Student: How does a binder grip a surface where greasy side chains sit among charges and exposed loop backbone? The target is a DUF2513 domain-containing protein from Flavobacteriales.

Target sequence: MGRLPIYIPDDEVNLTVGKLLFQLFILSDFTKKEFVFNLERITQFDFLTKHPILLNKILDEKHKKILSLNNSEIYSIEAMFPNKSQLFDFTKVKLVLNILISYGLLDIKIGEDSQIYYLINENGIKYADQLESIYFQRLKKLLSQMKPLLSMTHSKINQIIQSHL

Starting minibinder: MSEEQRRQAERNREKLREVLEQGRRLLAQIPEDNEDLRDLVRDLIADVERYLARPDDQIKDVHVIEVAFILRWAREQLEEAQQ

Folding the sequences together gives this model.
């Protein structure tokens, strides 16, 4: 049984932990490669999931796919986990990743560049697959639209982000 | 299913019923021109109803966590809008 060995107090629910796990679950399915998701890459995609309007501009400018989310769906994504800073929050993302590792939901590998890469494991997949609320269904749509960005470099995506801030 | 698992499933079901009641009450309080917040709470209610329709062994702790967080967040949004 792939049940999570997590004790979660009723009043300390942290949906942020579930959101980041789900992000890795969906995006890792697209790439299947082990040396993709370091802290910088994860934080970049986390930022974009919190800014769907910016994401839509990036997709439109590259003549890729325009987001298929309506205003109500965008509202639920942006409002639930607002990012009031225009800067990437590496510290918060790293803390969440360490929590996921402590729960046994992620593994790490050290790449040839000496960076830490994060991989969702079987337990993480089983947990993430249980996230089926309408919010996560909409997040899945958003993340699926981000697939073309996985073929772009971190630097190029950052340049585009900066040009639209 | 162990006695502990059975007790946890009953606690989860009870929490879902509580979220459902509070979600319905909250929806009645949201002004009709705040369509986005009303839609979010309707989605919450739909999620809870879908989970409650399941057998006990298919109601997971994460389902309760999801809907409880959304309910708390939605209530805070309404309170902020009303000052």
């Amino acid at each position: 049984m792939g049940r999570l060995p997590i004790y979660i107090p009723d009043d300390e629910v942290n949906l942020t932990v579930g959101k980041l796990l789900f992000q890795l679950f969906i995006l890792s399915d697209f790439t299947k490669k082990e040396f993709v998701f370091n802290l910088e890459r994860i934080t970049q995609f986390d930022f974009l999931t919190k800014h769907p309007i910016l994401l839509n501009k990036i997709l439109d400018e590259k003549h890729k796919k325009i987001l298929s989310l309506n205003n109500s769906e965008i509202y639920s994504i942006e409002a639930m986990f607002p990012n009031k800073s225009q800067l990437f929050d590496f510290t918060k993302v790293k803390l969440v990743l360490n929590i996921l590792i402590s729960y046994g939901l992620l593994d790490i590998k050290i790449g040839e560049d000496s960076q830490i890469y994060y991989l969702i494991n079987e337990n993480g997949i089983k947990y993430a697959d249980q996230l089926e609320s309408i919010y996560f269904q909409r997040l899945k749509k958003l993340l699926s639209q981000m697939k073309p960005l996985l073929s772009m470099t971190h630097s190029k995506i950052n340049q585009i982000i900066q040009s639209h801030l | 299913m162990s006695e502990e698992q059975r007790r946890q499933a009953e606690r989860n079901r009870e929490k879902l019923r509580e979220v459902l009641e509070q979600g319905r009450r909250l929806l009645a309080q949201i002004p009709e021109d705040n369509e986005d917040l009303r839609d979010l709470v309707r989605d919450l209610i739909a999620d809870v109803e879908r989970y409650l329709a399941r057998p006990d062994d298919q109601i997971k702790d994460v389902h309760v966590i999801e809907v409880a967080f959304i309910l708390r967040w939605a209530r805070e949004q309404l309170e902020e809008a009303q000052q």

Tutor: It must cover the nonpolar patches while giving the polar groups partners. Here binder helix 3 meets the target's L15, M80 and F136, helix 2 runs past its I134 and R138, and both approach its L131–S133 loop. Every structure and binding outcome we discuss is computed, not measured.

Student: In the first round, might the binder variant L37I/R54N be expected to bind more poorly?

Tutor: Yes, poorer binding is expected. Position 37 only grazes target Y75 with either side chain. Binder R54, in a loop, forms a salt bridge with target E132, which the shorter, neutral asparagine loses. The pose shifts, and binder H63 loses its hydrogen bond to the target's Q130 backbone. The missing bridge is the likelier cause. The start remains the parent sequence, the one we build on.

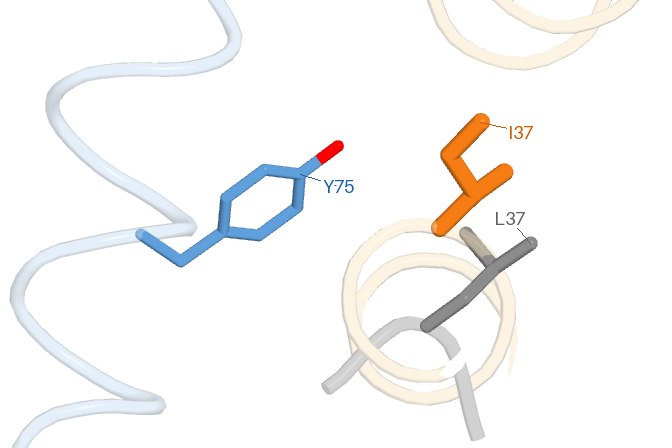
L37I beside target Y75, with the old side chain gray, the new one orange and target residues blue. Throughout, dashed lines are the polar contacts of just the one model drawn; the text goes by what most predictions agree on, which may be fewer bonds.

Student: Suppose I say D43E/E66K would impair recognition. True?

Tutor: True, the predicted impairment is severe, with no dependable binding arrangement. In the parent, D43 on helix 2 pairs with target R138 and touches I134, while E66 on helix 3 lies against target L131, S133 and F136. Lysine may suit that loop poorly, since backbone NH groups and serine can donate hydrogen bonds to a carboxylate.

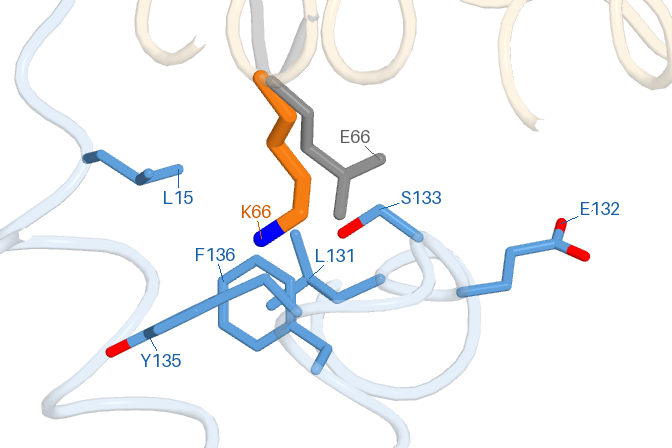
E66K overlaid on the parent pose, near target L131, E132, S133 and F136.

Student: How does V62Y/E66S stack up against the parent sequence?

Tutor: Far behind in predicted binding, and its placement is uncertain. Binder V62 on helix 3 nestles against target Y127 and Q130. Tyrosine could crowd that spot, while serine may fall short of the loop E66 reaches.

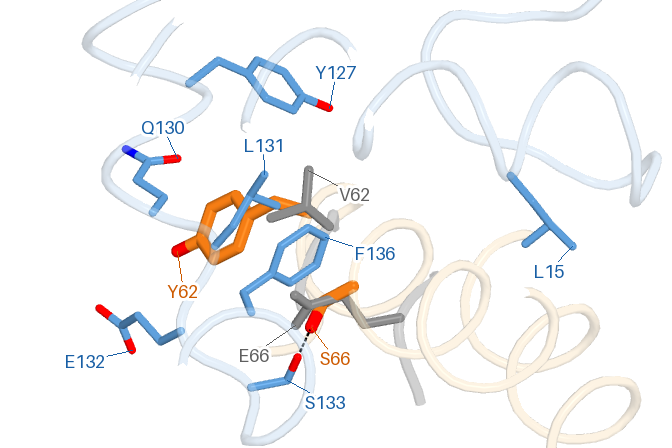
V62Y and E66S with target Y127, Q130 and the L131–S133 loop.

Student: Explain briefly how V62R/E66Q/F69D changes binding.

Tutor: It sharply erodes predicted binding, leaving no trustworthy pose. Besides altering positions 62 and 66, it replaces F69, the helix 3 ring resting on target L15 and M80. Burying aspartate there would probably be costly, but the three substitutions cannot be judged separately.

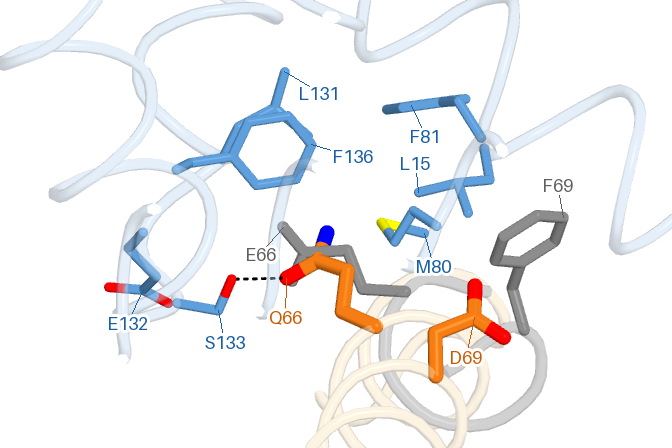
E66Q and F69D near target L15, M80, S133 and F136.

Student: Should L37M/E66R bind more poorly?

Tutor: Yes, much more poorly by prediction, with no clear docking position. Binder L37 is peripheral, so suspicion falls on arginine, which brings bulk and opposite charge to where E66 fits against the target loop.

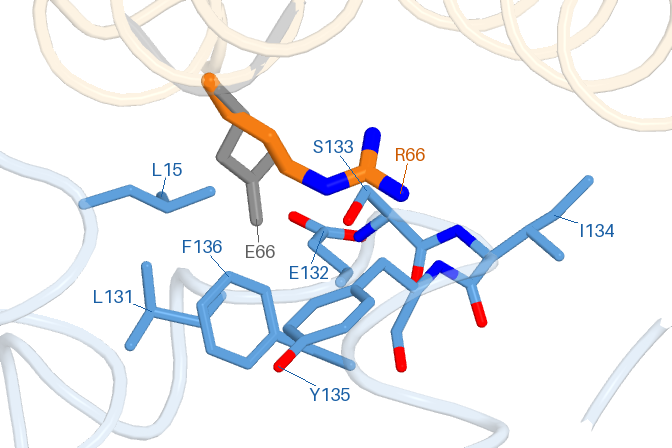
E66R overlaid on the parent pose, among target L15, L131, S133 and F136.

Student: K15L/R54E would impair recognition. True?

Tutor: True, it should suffer greatly, and the modelled complex is unreliable. Binder K15 on helix 1 makes no lasting target contact. R54E puts a negative charge where arginine pairs with target E132, plausibly turning attraction into repulsion.

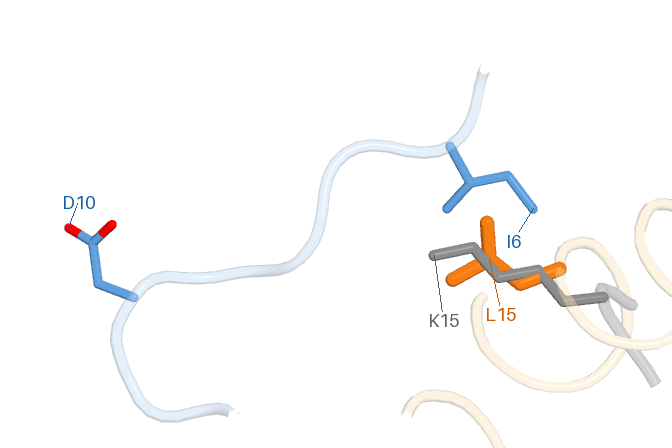
K15L with target I6 and D10.

Student: Where does D39E/H63K stand against the parent sequence?

Tutor: Far behind, the prediction says, without a settled pose. Binder D39 on helix 2 hydrogen-bonds to target S72. H63 on helix 3 lies against target E132 and hydrogen-bonds to it and to the Q130 backbone. Lysine offers E132 a positive charge, but perhaps cannot reproduce the ring's geometry.

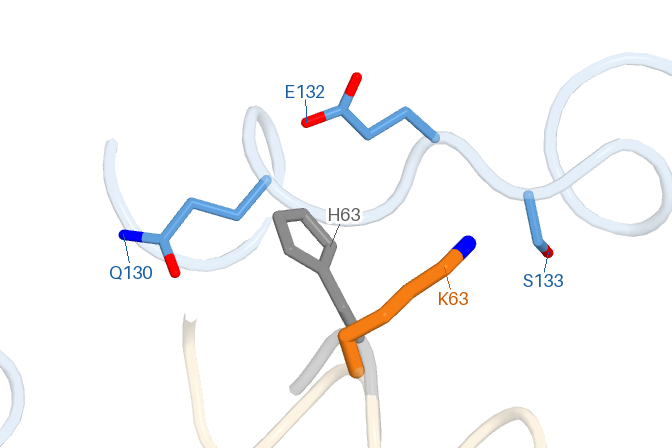
H63K overlaid on the parent pose, beside target Q130, E132 and S133.

Student: What does D47E/I65V/E66Y do to binding?

Tutor: It weakens predicted binding, and the binder docks differently. In the parent, D47 on helix 2 touches target S133 and I134 and hydrogen-bonds to the I134 backbone; E47 meets target I8 instead. Binder position 65 moves from I8 to Y127, Q130 and L131. Y66 leaves the loop for target I8, Y103 and a hydrogen bond to the Y7 backbone. These new contacts apparently fail to repay the lost grip on the loop.

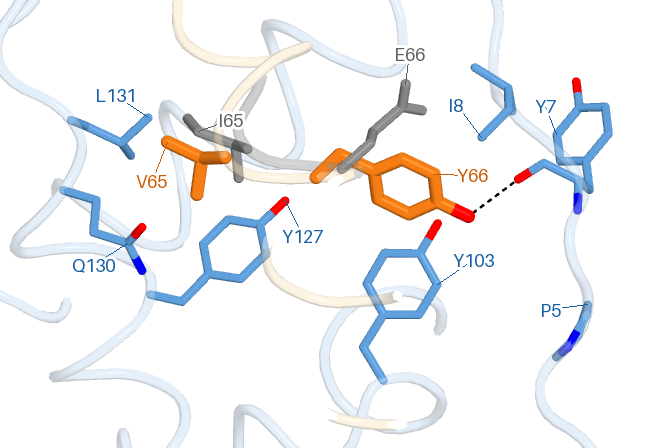
I65V and E66Y, with the old binder overlaid on the new pose, near target Y7, I8, Y103, Y127, Q130 and L131.

Student: Might K15M/R54A/D61E bind more poorly?

Tutor: Yes, far poorer binding is expected, with no credible pose. Neither K15 nor D61, on binder helix 3, holds the target consistently, whereas alanine at 54 cannot bridge to target E132. That loss is the natural suspect.

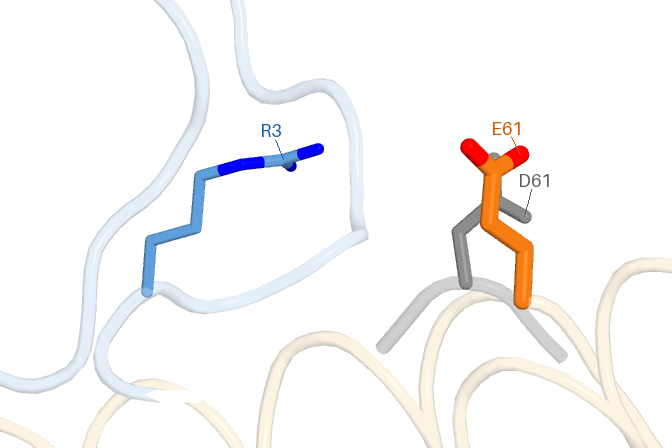
D61E with target R3.

Student: E66N/R72Q would impair recognition. True?

Tutor: True, heavily so in the prediction, and the docking is unresolved. Binder R72 on helix 3 has no regular target partner. Asparagine at 66 remains polar but gives up length and charge, either of which may matter at the target loop. The parent sequence is still the start.

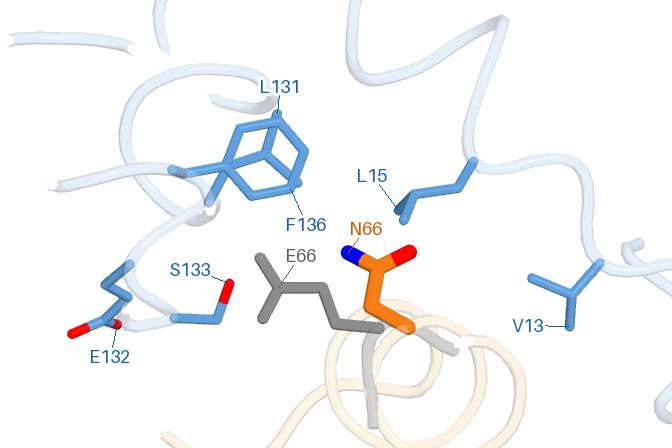
E66N overlaid on the parent pose, near target L131, E132, S133 and F136.

Student: How does D39E/D43N/F69M compare with it?

Tutor: It comes out ahead in predicted binding and becomes the parent sequence. The longer E39 trades the hydrogen bond to target S72 for a salt bridge with R138, taking over from position 43, where asparagine still touches I134. Flexible M69 meets target N14 and L15, where phenylalanine met L15 and M80.

The pose shifts, bringing binder W73 onto target L15. Some contacts go: binder D36 with Y75, I70 with M80, and H63 with the Q130 backbone. A relocated bridge and better nonpolar fit could both contribute. D39E also appeared alongside H63K, so that earlier setback may owe more to the lysine.

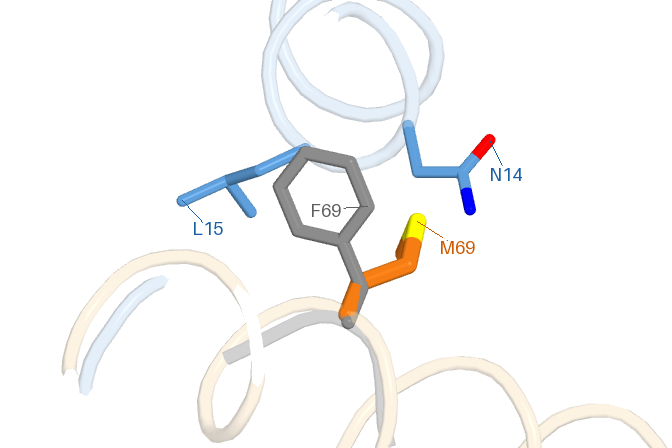
F69M beside target N14 and L15, with the old binder overlaid on the new pose.

Student: How does adding D47Y/V62E change binding?

Tutor: It erodes predicted binding badly, and no convincing arrangement emerges. Tyrosine replaces the small carboxylate that bonds to the target's I134 backbone, while glutamate puts charge against target Y127 and Q130. Either could disrupt the fit.

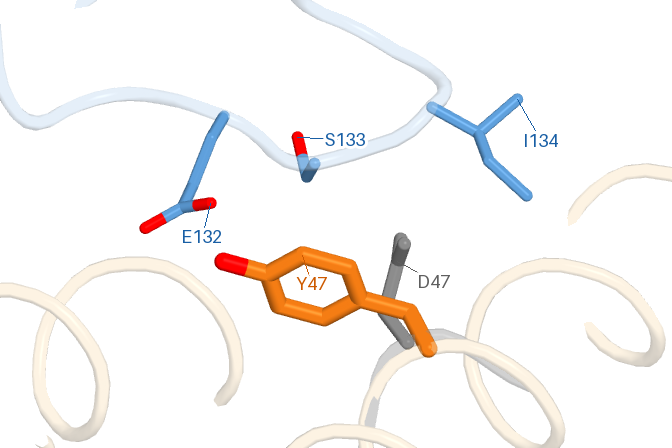
D47Y overlaid on the parent pose, beside target E132, S133 and I134.

Student: Would you expect D36A/R75Q to bind more poorly?

Tutor: No, it should bind better, and it is carried forward as the parent sequence. Binder D36 on helix 2 has no stable partner by now, whereas A36 sits against target S76. Binder W73 also gains contact with target F81. Alanine favors helices and removes an unpaired charge, which may allow closer seating. Binder position 75 stays off the target either way, so contacts cannot explain any part R75Q plays.

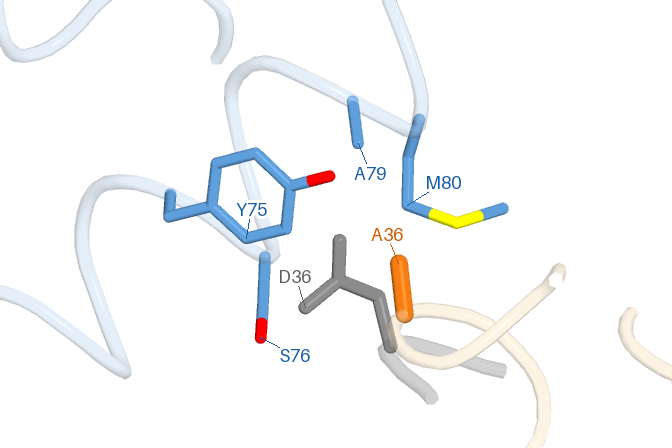
D36A near target Y75, S76, A79 and M80.

Student: D47E/E66Y/I70Q would impair recognition. True?

Tutor: True, a large loss is predicted, with no well-defined complex. In this parent, E66 hydrogen-bonds to the target's E132 and S133 backbone and to the S133 side chain, a network tyrosine is unlikely to reproduce. Lengthening D47 may spoil its own backbone bond, and glutamine replaces the nonpolar I70 against target Y135.

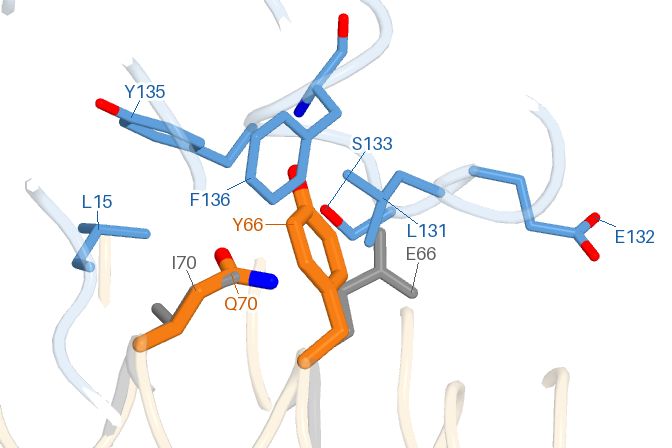
E66Y and I70Q overlaid on the parent pose, near target E132, S133, Y135 and F136.

Student: How does E35V/D61A/H63F stack up?

Tutor: Far behind in predicted binding, its position on the target in doubt. Binder E35 and D61 have no persistent target contacts. Phenylalanine keeps a ring at 63 but cannot hydrogen-bond to target E132, which plausibly matters most.

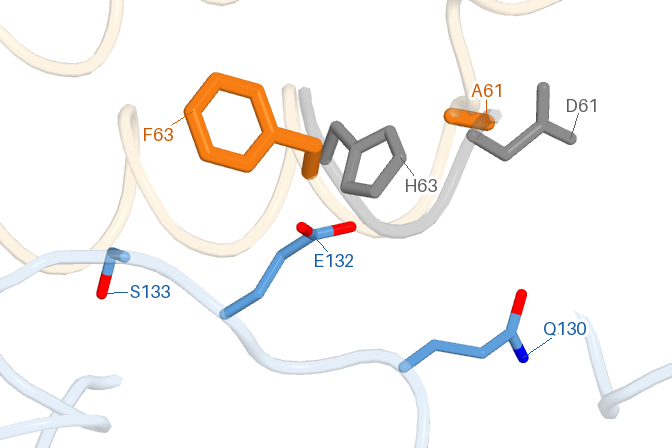
D61A and H63F overlaid on the parent pose, with target Q130, E132 and S133.

Student: Which design is best overall?

Tutor: The one carrying D36A/D39E/D43N/F69M/R75Q. It is predicted to bind far better than the start, with a confidently modelled interface.

Final sequence: MSEEQRRQAERNREKLREVLEQGRRLLAQIPEDNEALRELVRNLIADVERYLARPDDQIKDVHVIEVAMILRWAQEQLEEAQQ

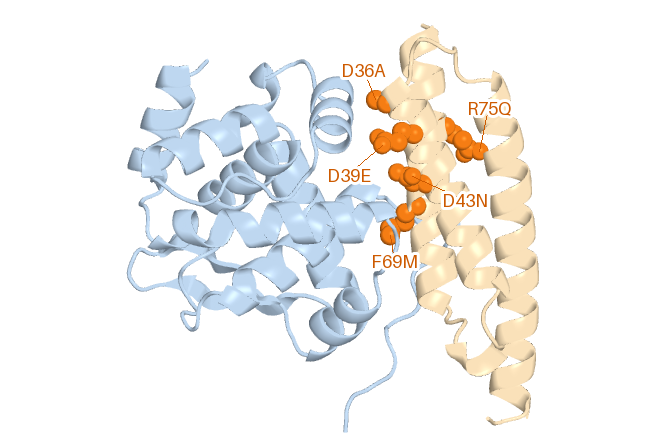
The final complex, with the target pale blue, the binder pale orange and side chains that differ from the start as orange spheres.

Student: So what does this target want from a binder?

Tutor: The predictions favor precise polar partners for the target's L131–I134 stretch. Binder E66 and D47 supply carboxylates for its backbone, R50 and Y51 add backbone hydrogen bonds, and R54 and H63 engage target E132. Beside these, they favor compact V62 against target Y127 and Q130, and nonpolar I65, M69, I70 and W73 over target V13, L15, M80, F81, Y135 and F136. On helix 2, they favor small A36 by target S76, acidic E39 reaching R138, and neutral N43 against I134.

Avoid replacing binder E66, D47, R54, H63 or V62, or putting charge at 69. Every variant that did so has weaker predicted binding, though each carries several substitutions, so the role of any one remains an inference.